# Side-chain swaps in a minibinder against a methionine aminopeptidase

The target is a methionine aminopeptidase from Metabacillus, possibly a single domain of it: MKLLTFLENWYDANRKKHIEKMRLEGKCPICKGVGFETIATTYIGHTVECHSCNGTGLYTEWEKSNV

The starting design is a helical minibinder of 83 residues: SSMIDAVLNIMDDPNDIANLVSNFGDVAIDQVRESGKPGADEAEKRIKDIAKDARDLIKQVDTPQAVAREAMTRIMAIAAEFN

Backbone model:
């Protein structure tokens, strides 16, 4: 299907750039350095640690699982 | 739909997100036109309107990814009728 192929190509073209940007900034590519995820948009008291970087927001922690 | 989410998750610049919606709409229109099915002209107009409204709104909101997701999901659903 043309639309899925378009999205796959767009993702591939941009994923490497995003990861390299995060590497240069020292940030986890998933949470972009925040280290947490907000569970509810109307209630700020509920956060979950970003699984991919173990809550650190650090690229080096993300890298351990994804390289 | 999961691919829409994956793409939008790595995009931050509203102008790039608006361009994505525009290009996605163009590909959907090509699919609709190539199908040879009845209703293609109306579907093309719907896709153009959705994309235009989304591009305009994306530049004015705090969360352009949400606008883009809604628009691209609707566009994909329309194009799927002409697959």
């Amino acid at each position: 299907m043309k639309l899925l192929t378009f999205l796959e190509n767009w993702y591939d073209a941009n994923r490497k750039k995003h990861i390299e940007k995060m590497r240069l900034e020292g940030k986890c590519p998933i949470c972009k350095g925040v280290g947490f995820e907000t569970i509810a948009t109307t209630y700020i008291g509920h956060t979950v640690e970003c699984h991919s970087c173990n809550g650190t927001g650090l690229y080096t922690e993300w890298e351990k699982s994804n390289v | 739909s999961s691919m829409i989410d994956a793409v939008l998750n790595i995009m931050d610049d509203p102008n790039d997100i608006a361009n994505l919606v525009s290009n996605f709409g163009d590909v959907a229109i090509d699919q609709v036109r190539e199908s040879g099915k009845p209703g293609a002209d109306e579907a093309e107009k719907r896709i153009k309107d959705i994309a235009k409204d989304a591009r305009d709104l994306i530049k004015q909101v705090d969360t352009p990814q949400a606008v883009a997701r809604e628009a691209m999901t609707r566009i994909m659903a329309i194009a799927a009728e002409f697959n």

The site lies mainly along a helical stretch near the target's N-terminus. There, target Leu3, Phe6, Leu7, Trp10 and Tyr11 form a nonpolar strip, with Lys2 at one end and Asn14, Arg15 and His18 at the other. Target Lys32 sits in a nearby loop. The binder meets this surface chiefly with its first two helices and the loop between them.

All structures and binding effects described here are predicted by computation, and none has been measured. Each variant makes a single swap in the best design so far and is compared with that design.

## Val7→Leu

Binder Val7, in helix 1, rests against target Leu7, Trp10 and Tyr11. Leucine adds a carbon and moves the branch point away from the backbone.

The predicted effect is positive, and the swap is carried forward. The leucine keeps Trp10 and Tyr11 and reaches target Asn14 in place of target Leu7. Elsewhere, binder Ile4 meets target Leu7, binder Met11 meets Asn14, and binder Asp16 forms a salt bridge with target Lys17. Binder Met3 loses target Glu8, and binder Asp12 loses its salt bridge to target Lys32. Leucine's reach and suitability for helices may help, though the gain could also lie in these wider adjustments.

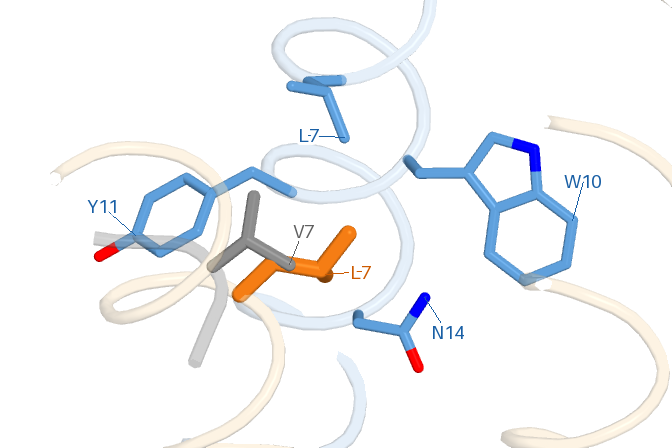
Val7→Leu beside target Leu7, Trp10, Tyr11 and Asn14, with the old side chain gray, the new one orange and the target's residues blue. In every panel, a dashed line is a polar contact in that particular model; the description keeps to bonds found in a majority of the models.

## Met3→Ser

Near the start of helix 1, binder Met3 lies on target Leu7 and Tyr11. Serine is much shorter, and polar.

The predicted effect is neutral, so methionine stays. Serine still touches target Leu7 but falls short of Tyr11, which suggests that the contact between methionine and that ring contributes little.

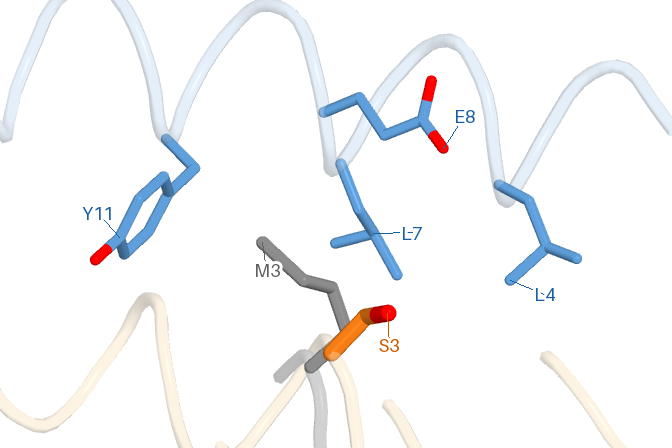
Met3→Ser with target Leu4, Leu7, Glu8 and Tyr11.

## Leu20→Ala

Binder Leu20, in helix 2, sits against the rings of target Phe6 and Trp10. Alanine cuts it back to a methyl group.

The predicted effect is strongly negative, and the swap is dropped. No reliable model of the complex emerges. A methyl group probably leaves empty the space that leucine fills against the two rings.

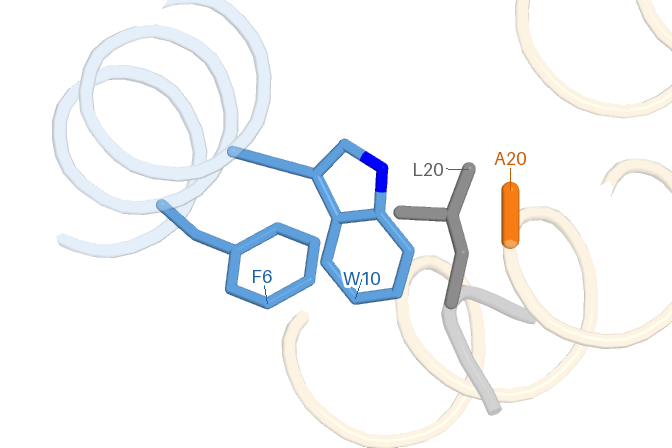
Leu20→Ala with target Phe6 and Trp10.

## Asn23→His

About a turn along helix 2, binder Asn23 also touches target Phe6 and Trp10. Histidine replaces its amide with a polar ring.

The prediction hardly moves, and asparagine is retained. Histidine touches the same aromatic residues, so either polar side chain seems able to cover this part of the patch.

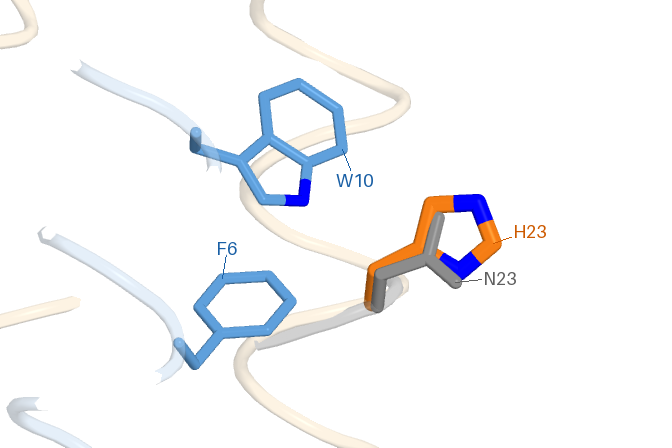
Asn23→His next to target Phe6 and Trp10.

## Met76→Leu

Binder Met76, in helix 4, only grazes target Leu3 and Leu7. Leucine is similarly nonpolar, but branched and less flexible.

The predicted effect is negligible, and the swap is not kept. Leucine settles against target Leu3, but this contact at the margin of the interface apparently adds little.

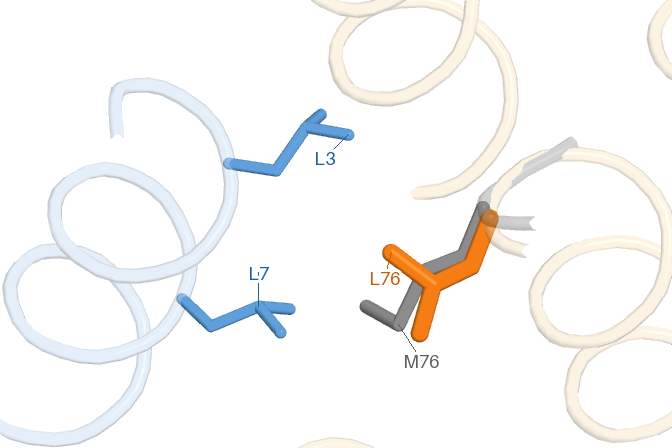
Met76→Leu with target Leu3 and Leu7.

## Phe24→Arg

From helix 2, binder Phe24 presses against target Leu3, Phe6 and Leu7. Arginine substitutes a long, positively charged side chain.

This swap has a large negative predicted effect and is discarded. The binder can no longer be placed on the target with confidence. The likely cost is twofold: a nonpolar patch loses its aromatic partner, and a charge must give up water where nothing compensates for it.

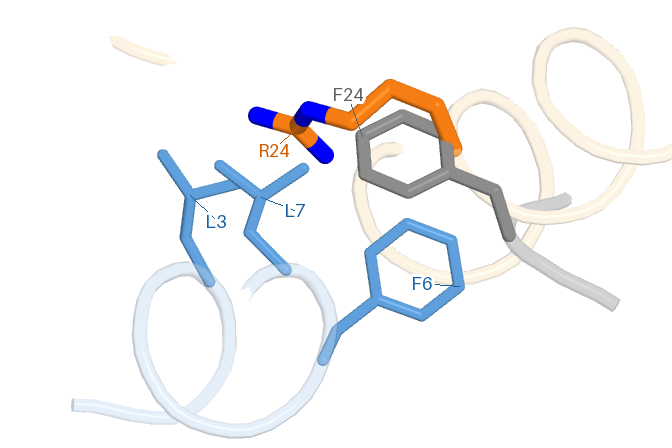
Phe24→Arg with target Leu3, Phe6 and Leu7.

## Leu20→His

Binder Leu20, the neighbor of target Phe6 and Trp10, is now exchanged for a flat, polar ring of broadly similar size.

The predicted effect is sharply negative, with no dependable bound arrangement, and leucine remains. Taken with alanine, this suggests that the position needs both bulk and nonpolar character. Histidine's nitrogens may be hard to satisfy against the target's rings.

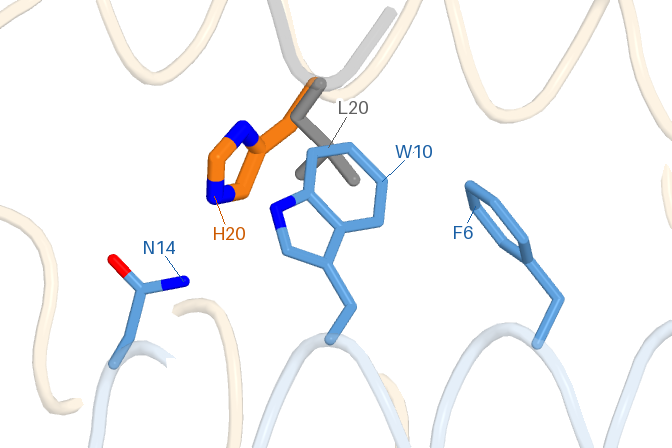
Leu20→His among target Phe6, Trp10 and Asn14.

## Glu34→His

Binder Glu34, in helix 2, forms a salt bridge with target Lys2. Histidine removes the negative charge.

The predicted effect is neutral, and glutamate stays. Histidine makes no lasting contact with the target, so the bridge appears dispensable. Exposed ion pairs often contribute little, because water serves both partners well when they separate.

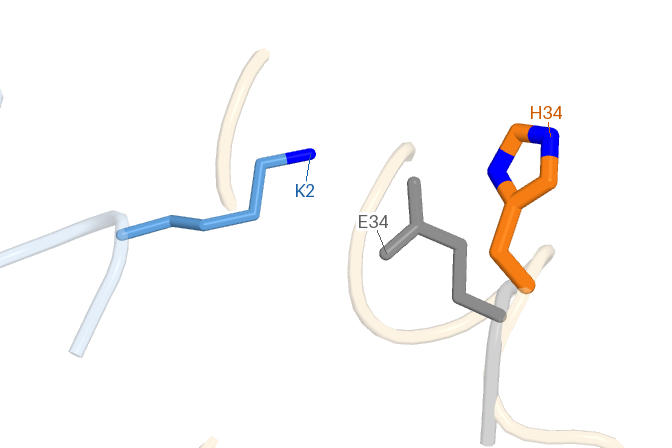
Glu34→His and target Lys2.

## Asn9→Asp

Binder Asn9, in helix 1, has a backbone hydrogen bond with target Lys32. Aspartate keeps the shape and adds a negative charge.

Little changes in the prediction, and the swap is set aside. The hydrogen bond persists, as is reasonable for a backbone interaction, but no salt bridge appears. Placing an acid near a lysine does not ensure that they pair.

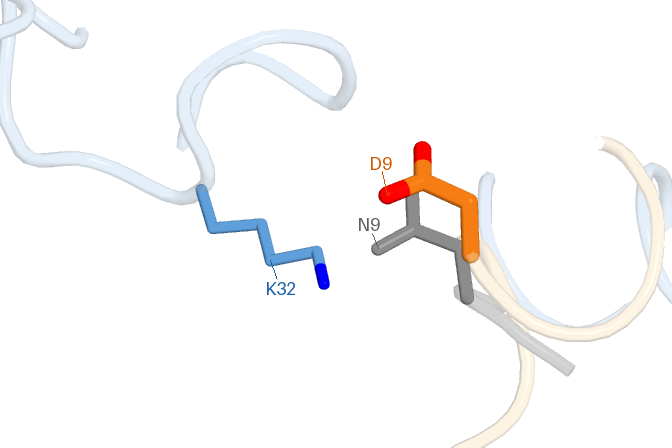
Asn9→Asp beside target Lys32.

## Gln31→Glu

Binder Gln31, in helix 2, brushes target Met1, Lys2 and Leu3. Glutamate turns its amide into an acid.

The predicted effect is again neutral, so glutamine is kept. Glutamate lies against Lys2 and hydrogen bonds to its backbone. At this edge of the site, the new bond may simply replace one with water.

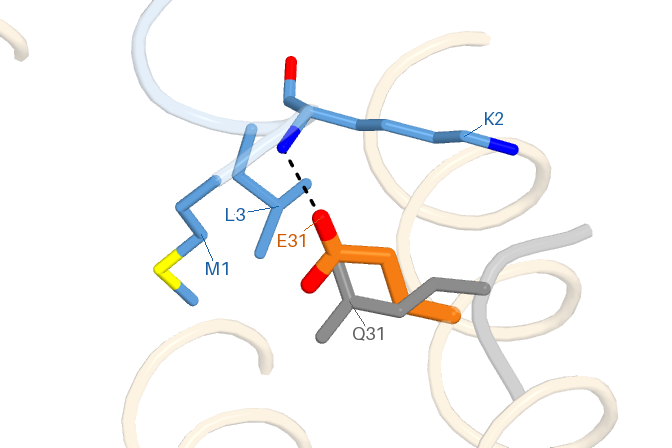
Gln31→Glu with target Met1, Lys2 and Leu3.

## Asp53→Glu

Binder Asp53, in helix 3, has no persistent contact with the target. Glutamate lengthens it by one carbon.

There is no appreciable predicted effect, and the swap is not adopted. Glutamate also stays clear of the target, consistent with a conservative change away from the interface.

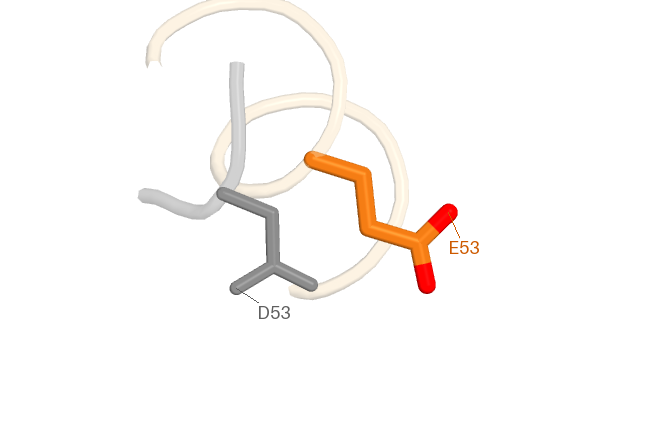
Asp53→Glu, with no target residue close enough to be drawn.

## Asn9→Tyr

Binder Asn9, with its backbone hydrogen bond to target Lys32, is replaced this time by a large ring bearing a hydroxyl group.

Here the predicted effect is positive, and Tyr9 joins Leu7 in the best design so far. The original bond survives, while tyrosine also lies against Lys32 and hydrogen bonds to the backbone of target Ile30. Its advantage over asparagine and aspartate is probably reach and surface: the ring can cover the lysine's hydrocarbon stem while the hydroxyl finds a partner in the loop.

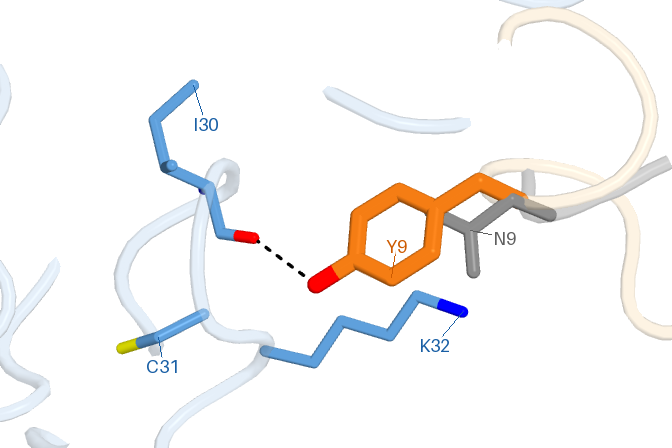
Asn9→Tyr with target Ile30, Cys31 and Lys32.

## Met3→Ala

Binder Met3 still touches target Leu7 and Tyr11. Alanine shortens it without adding polarity.

The predicted effect is neutral, and methionine remains. Like serine, alanine keeps only the contact with target Leu7. Binder Met76 gains a contact with target Leu3, while binder Leu7 loses target Asn14. Both small replacements suggest that position 3 does not need a long side chain.

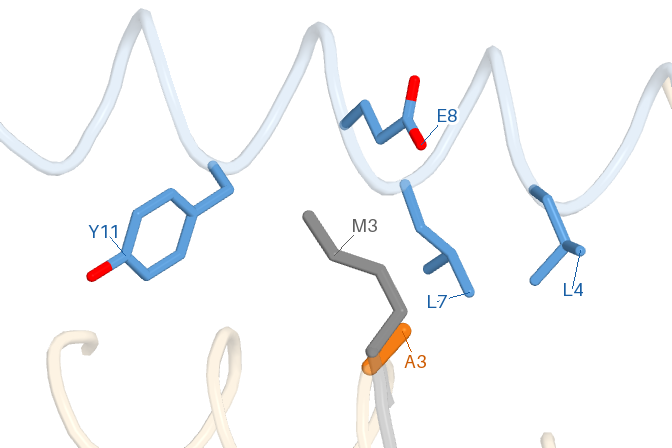
Met3→Ala with target Leu4, Leu7, Glu8 and Tyr11.

## Leu7→Trp

Binder Leu7 fits against target Trp10, Tyr11 and Asn14. Tryptophan brings a much larger, rigid double ring.

The predicted effect is heavily negative, so leucine is retained. The model offers no trustworthy placement of the binder. Since valine is accommodated and leucine does better, the space probably suits a medium aliphatic side chain and is overfilled by tryptophan.

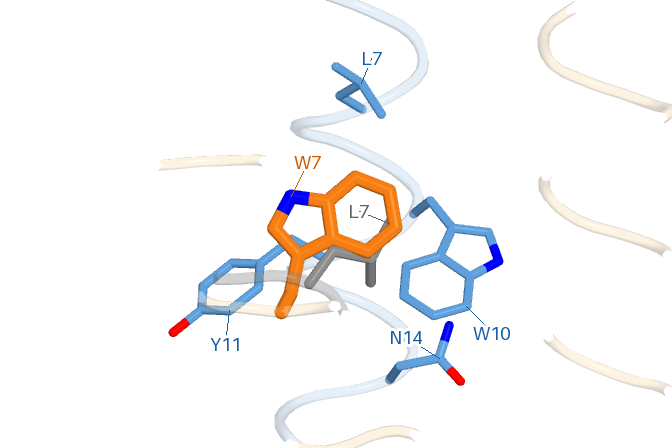
Leu7→Trp with target Leu7, Trp10, Tyr11 and Asn14.

## Ala28→Tyr

Binder Ala28, in helix 2, touches target Leu3. Tyrosine puts an aromatic ring in place of its methyl group.

Overall the predicted effect is neutral, and alanine stays. Tyrosine makes only glancing contact with Leu3. Binder Met3 regains target Glu8, but binder Leu7 loses target Asn14, binder Phe24 loses target Leu7, and binder Val27 loses target Leu3. The extra bulk seems to shift the interface without improving its fit.

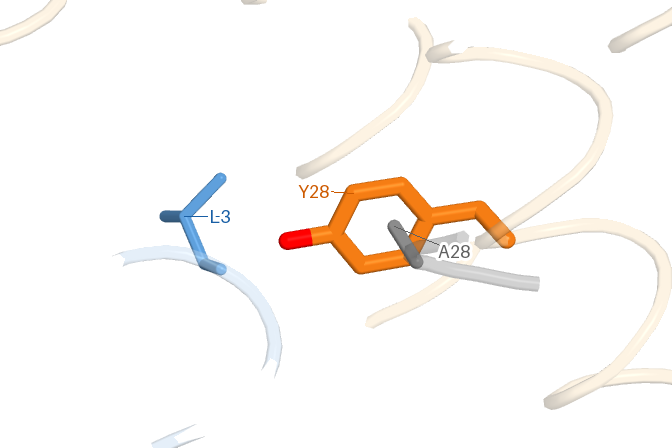
Ala28→Tyr next to target Leu3.

## Leu20→Trp

Binder Leu20, against target Phe6 and Trp10, is exchanged for a larger side chain that is still mostly nonpolar.

The predicted effect is negative by a wide margin, and the swap is dropped. Tryptophan does touch both rings, but binder Asn23 loses target Trp10 and binder Ile4 loses target Leu7. It may hold the surfaces slightly apart. With alanine and histidine, this points to a position that is selective for size, shape and polarity.

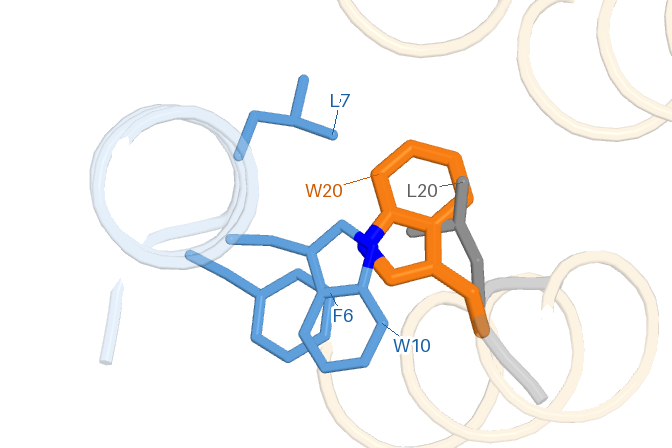
Leu20→Trp with target Phe6, Leu7 and Trp10.

## Ile10→Leu

Binder Ile10, in helix 1, nestles among target Tyr11, Asn14, Arg15 and His18. Leucine has the same atoms, branched differently.

A positive predicted effect follows, and Leu10 is carried forward with Leu7 and Tyr9. Leucine touches the same target residues, so the contacts do not explain the gain. It may fit them more closely, or favor the helix more than isoleucine does.

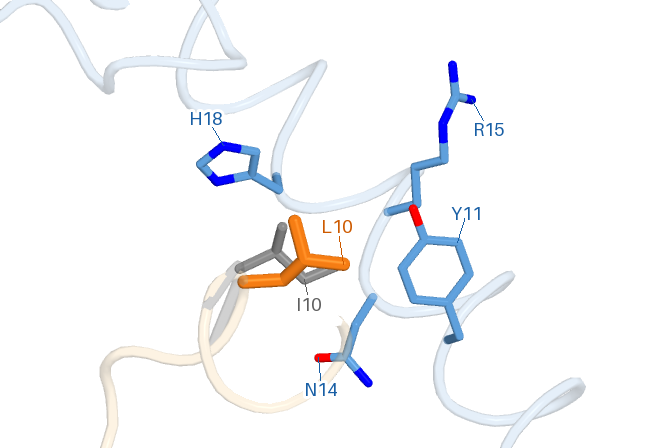
Ile10→Leu among target Tyr11, Asn14, Arg15 and His18.

## Leu10→Lys

Binder Leu10, surrounded by target Tyr11, Asn14, Arg15 and His18, gives way to an unbranched side chain with a positive tip.

The predicted effect is strongly negative, and leucine stays. No convincing bound structure is obtained. Although these target residues carry polar groups, isoleucine and leucine probably use their rings and hydrocarbon portions. Lysine would fill that space less well and bring its charge near Arg15.

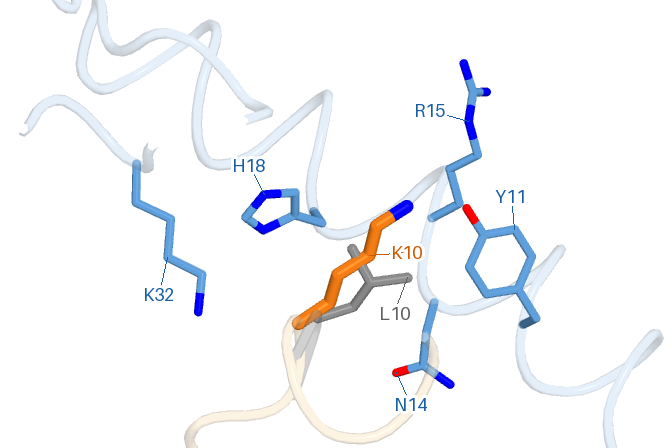
Leu10→Lys, laid onto the earlier design's pose, with target Tyr11, Asn14, Arg15, His18 and Lys32.

## Glu34→Trp

Binder Glu34, the salt-bridge partner of target Lys2, is replaced by a large, uncharged aromatic residue.

The predicted effect is neutral, and glutamate is retained. Like histidine, tryptophan finds no stable contact with the target, further suggesting that this position contributes little.

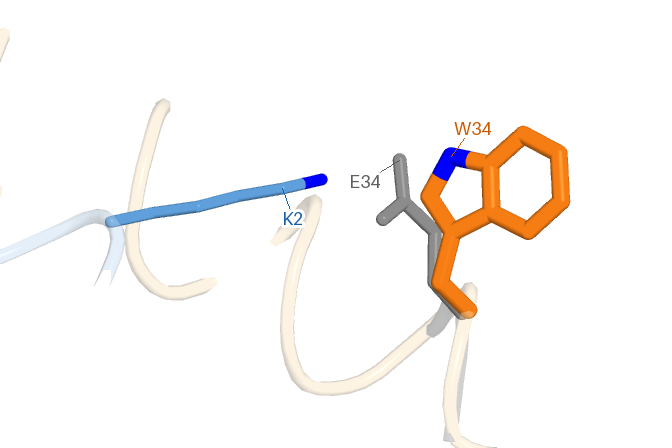
Glu34→Trp and target Lys2.

## The final design

The best design overall carries Val7→Leu + Asn9→Tyr + Ile10→Leu: SSMIDALLYLMDDPNDIANLVSNFGDVAIDQVRESGKPGADEAEKRIKDIAKDARDLIKQVDTPQAVAREAMTRIMAIAAEFN

Its predicted binding is far better than that of the starting design, and its interface is modelled with confidence. All three swaps lie in helix 1. In this model, binder Asp12 forms a salt bridge with target Lys21.

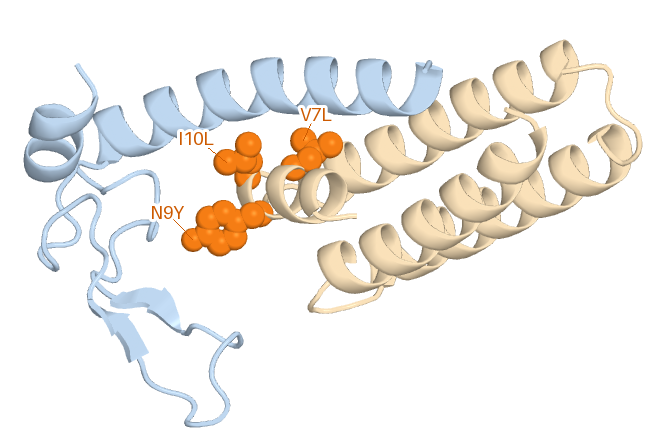
The whole final complex, with the target pale blue, the binder pale orange and the side chains that differ from the start as orange spheres.

## What this target wants from a binder

The predictions favor closely fitted nonpolar side chains along the target's helical face. On binder helix 2, Leu20 meets target Phe6 and Trp10, and Phe24 covers target Leu3, Phe6 and Leu7. On helix 1, leucine is the best residue tried both at position 7, against target Trp10, Tyr11 and Asn14, and at position 10, against target Tyr11, Asn14, Arg15 and His18. Tyrosine at binder position 9 extends the interface to the target loop at Ile30 and Lys32.

The swaps to avoid, by these predictions, are a positive charge at binder position 10 or 24, tryptophan at 7 or 20, and a small or polar residue at 20. Binder positions 3, 23, 28, 31, 34, 53 and 76 tolerate the replacements tried but gain nothing evident from them. Fit against the target's rings and leucines appears to matter more than charged contacts at the rim.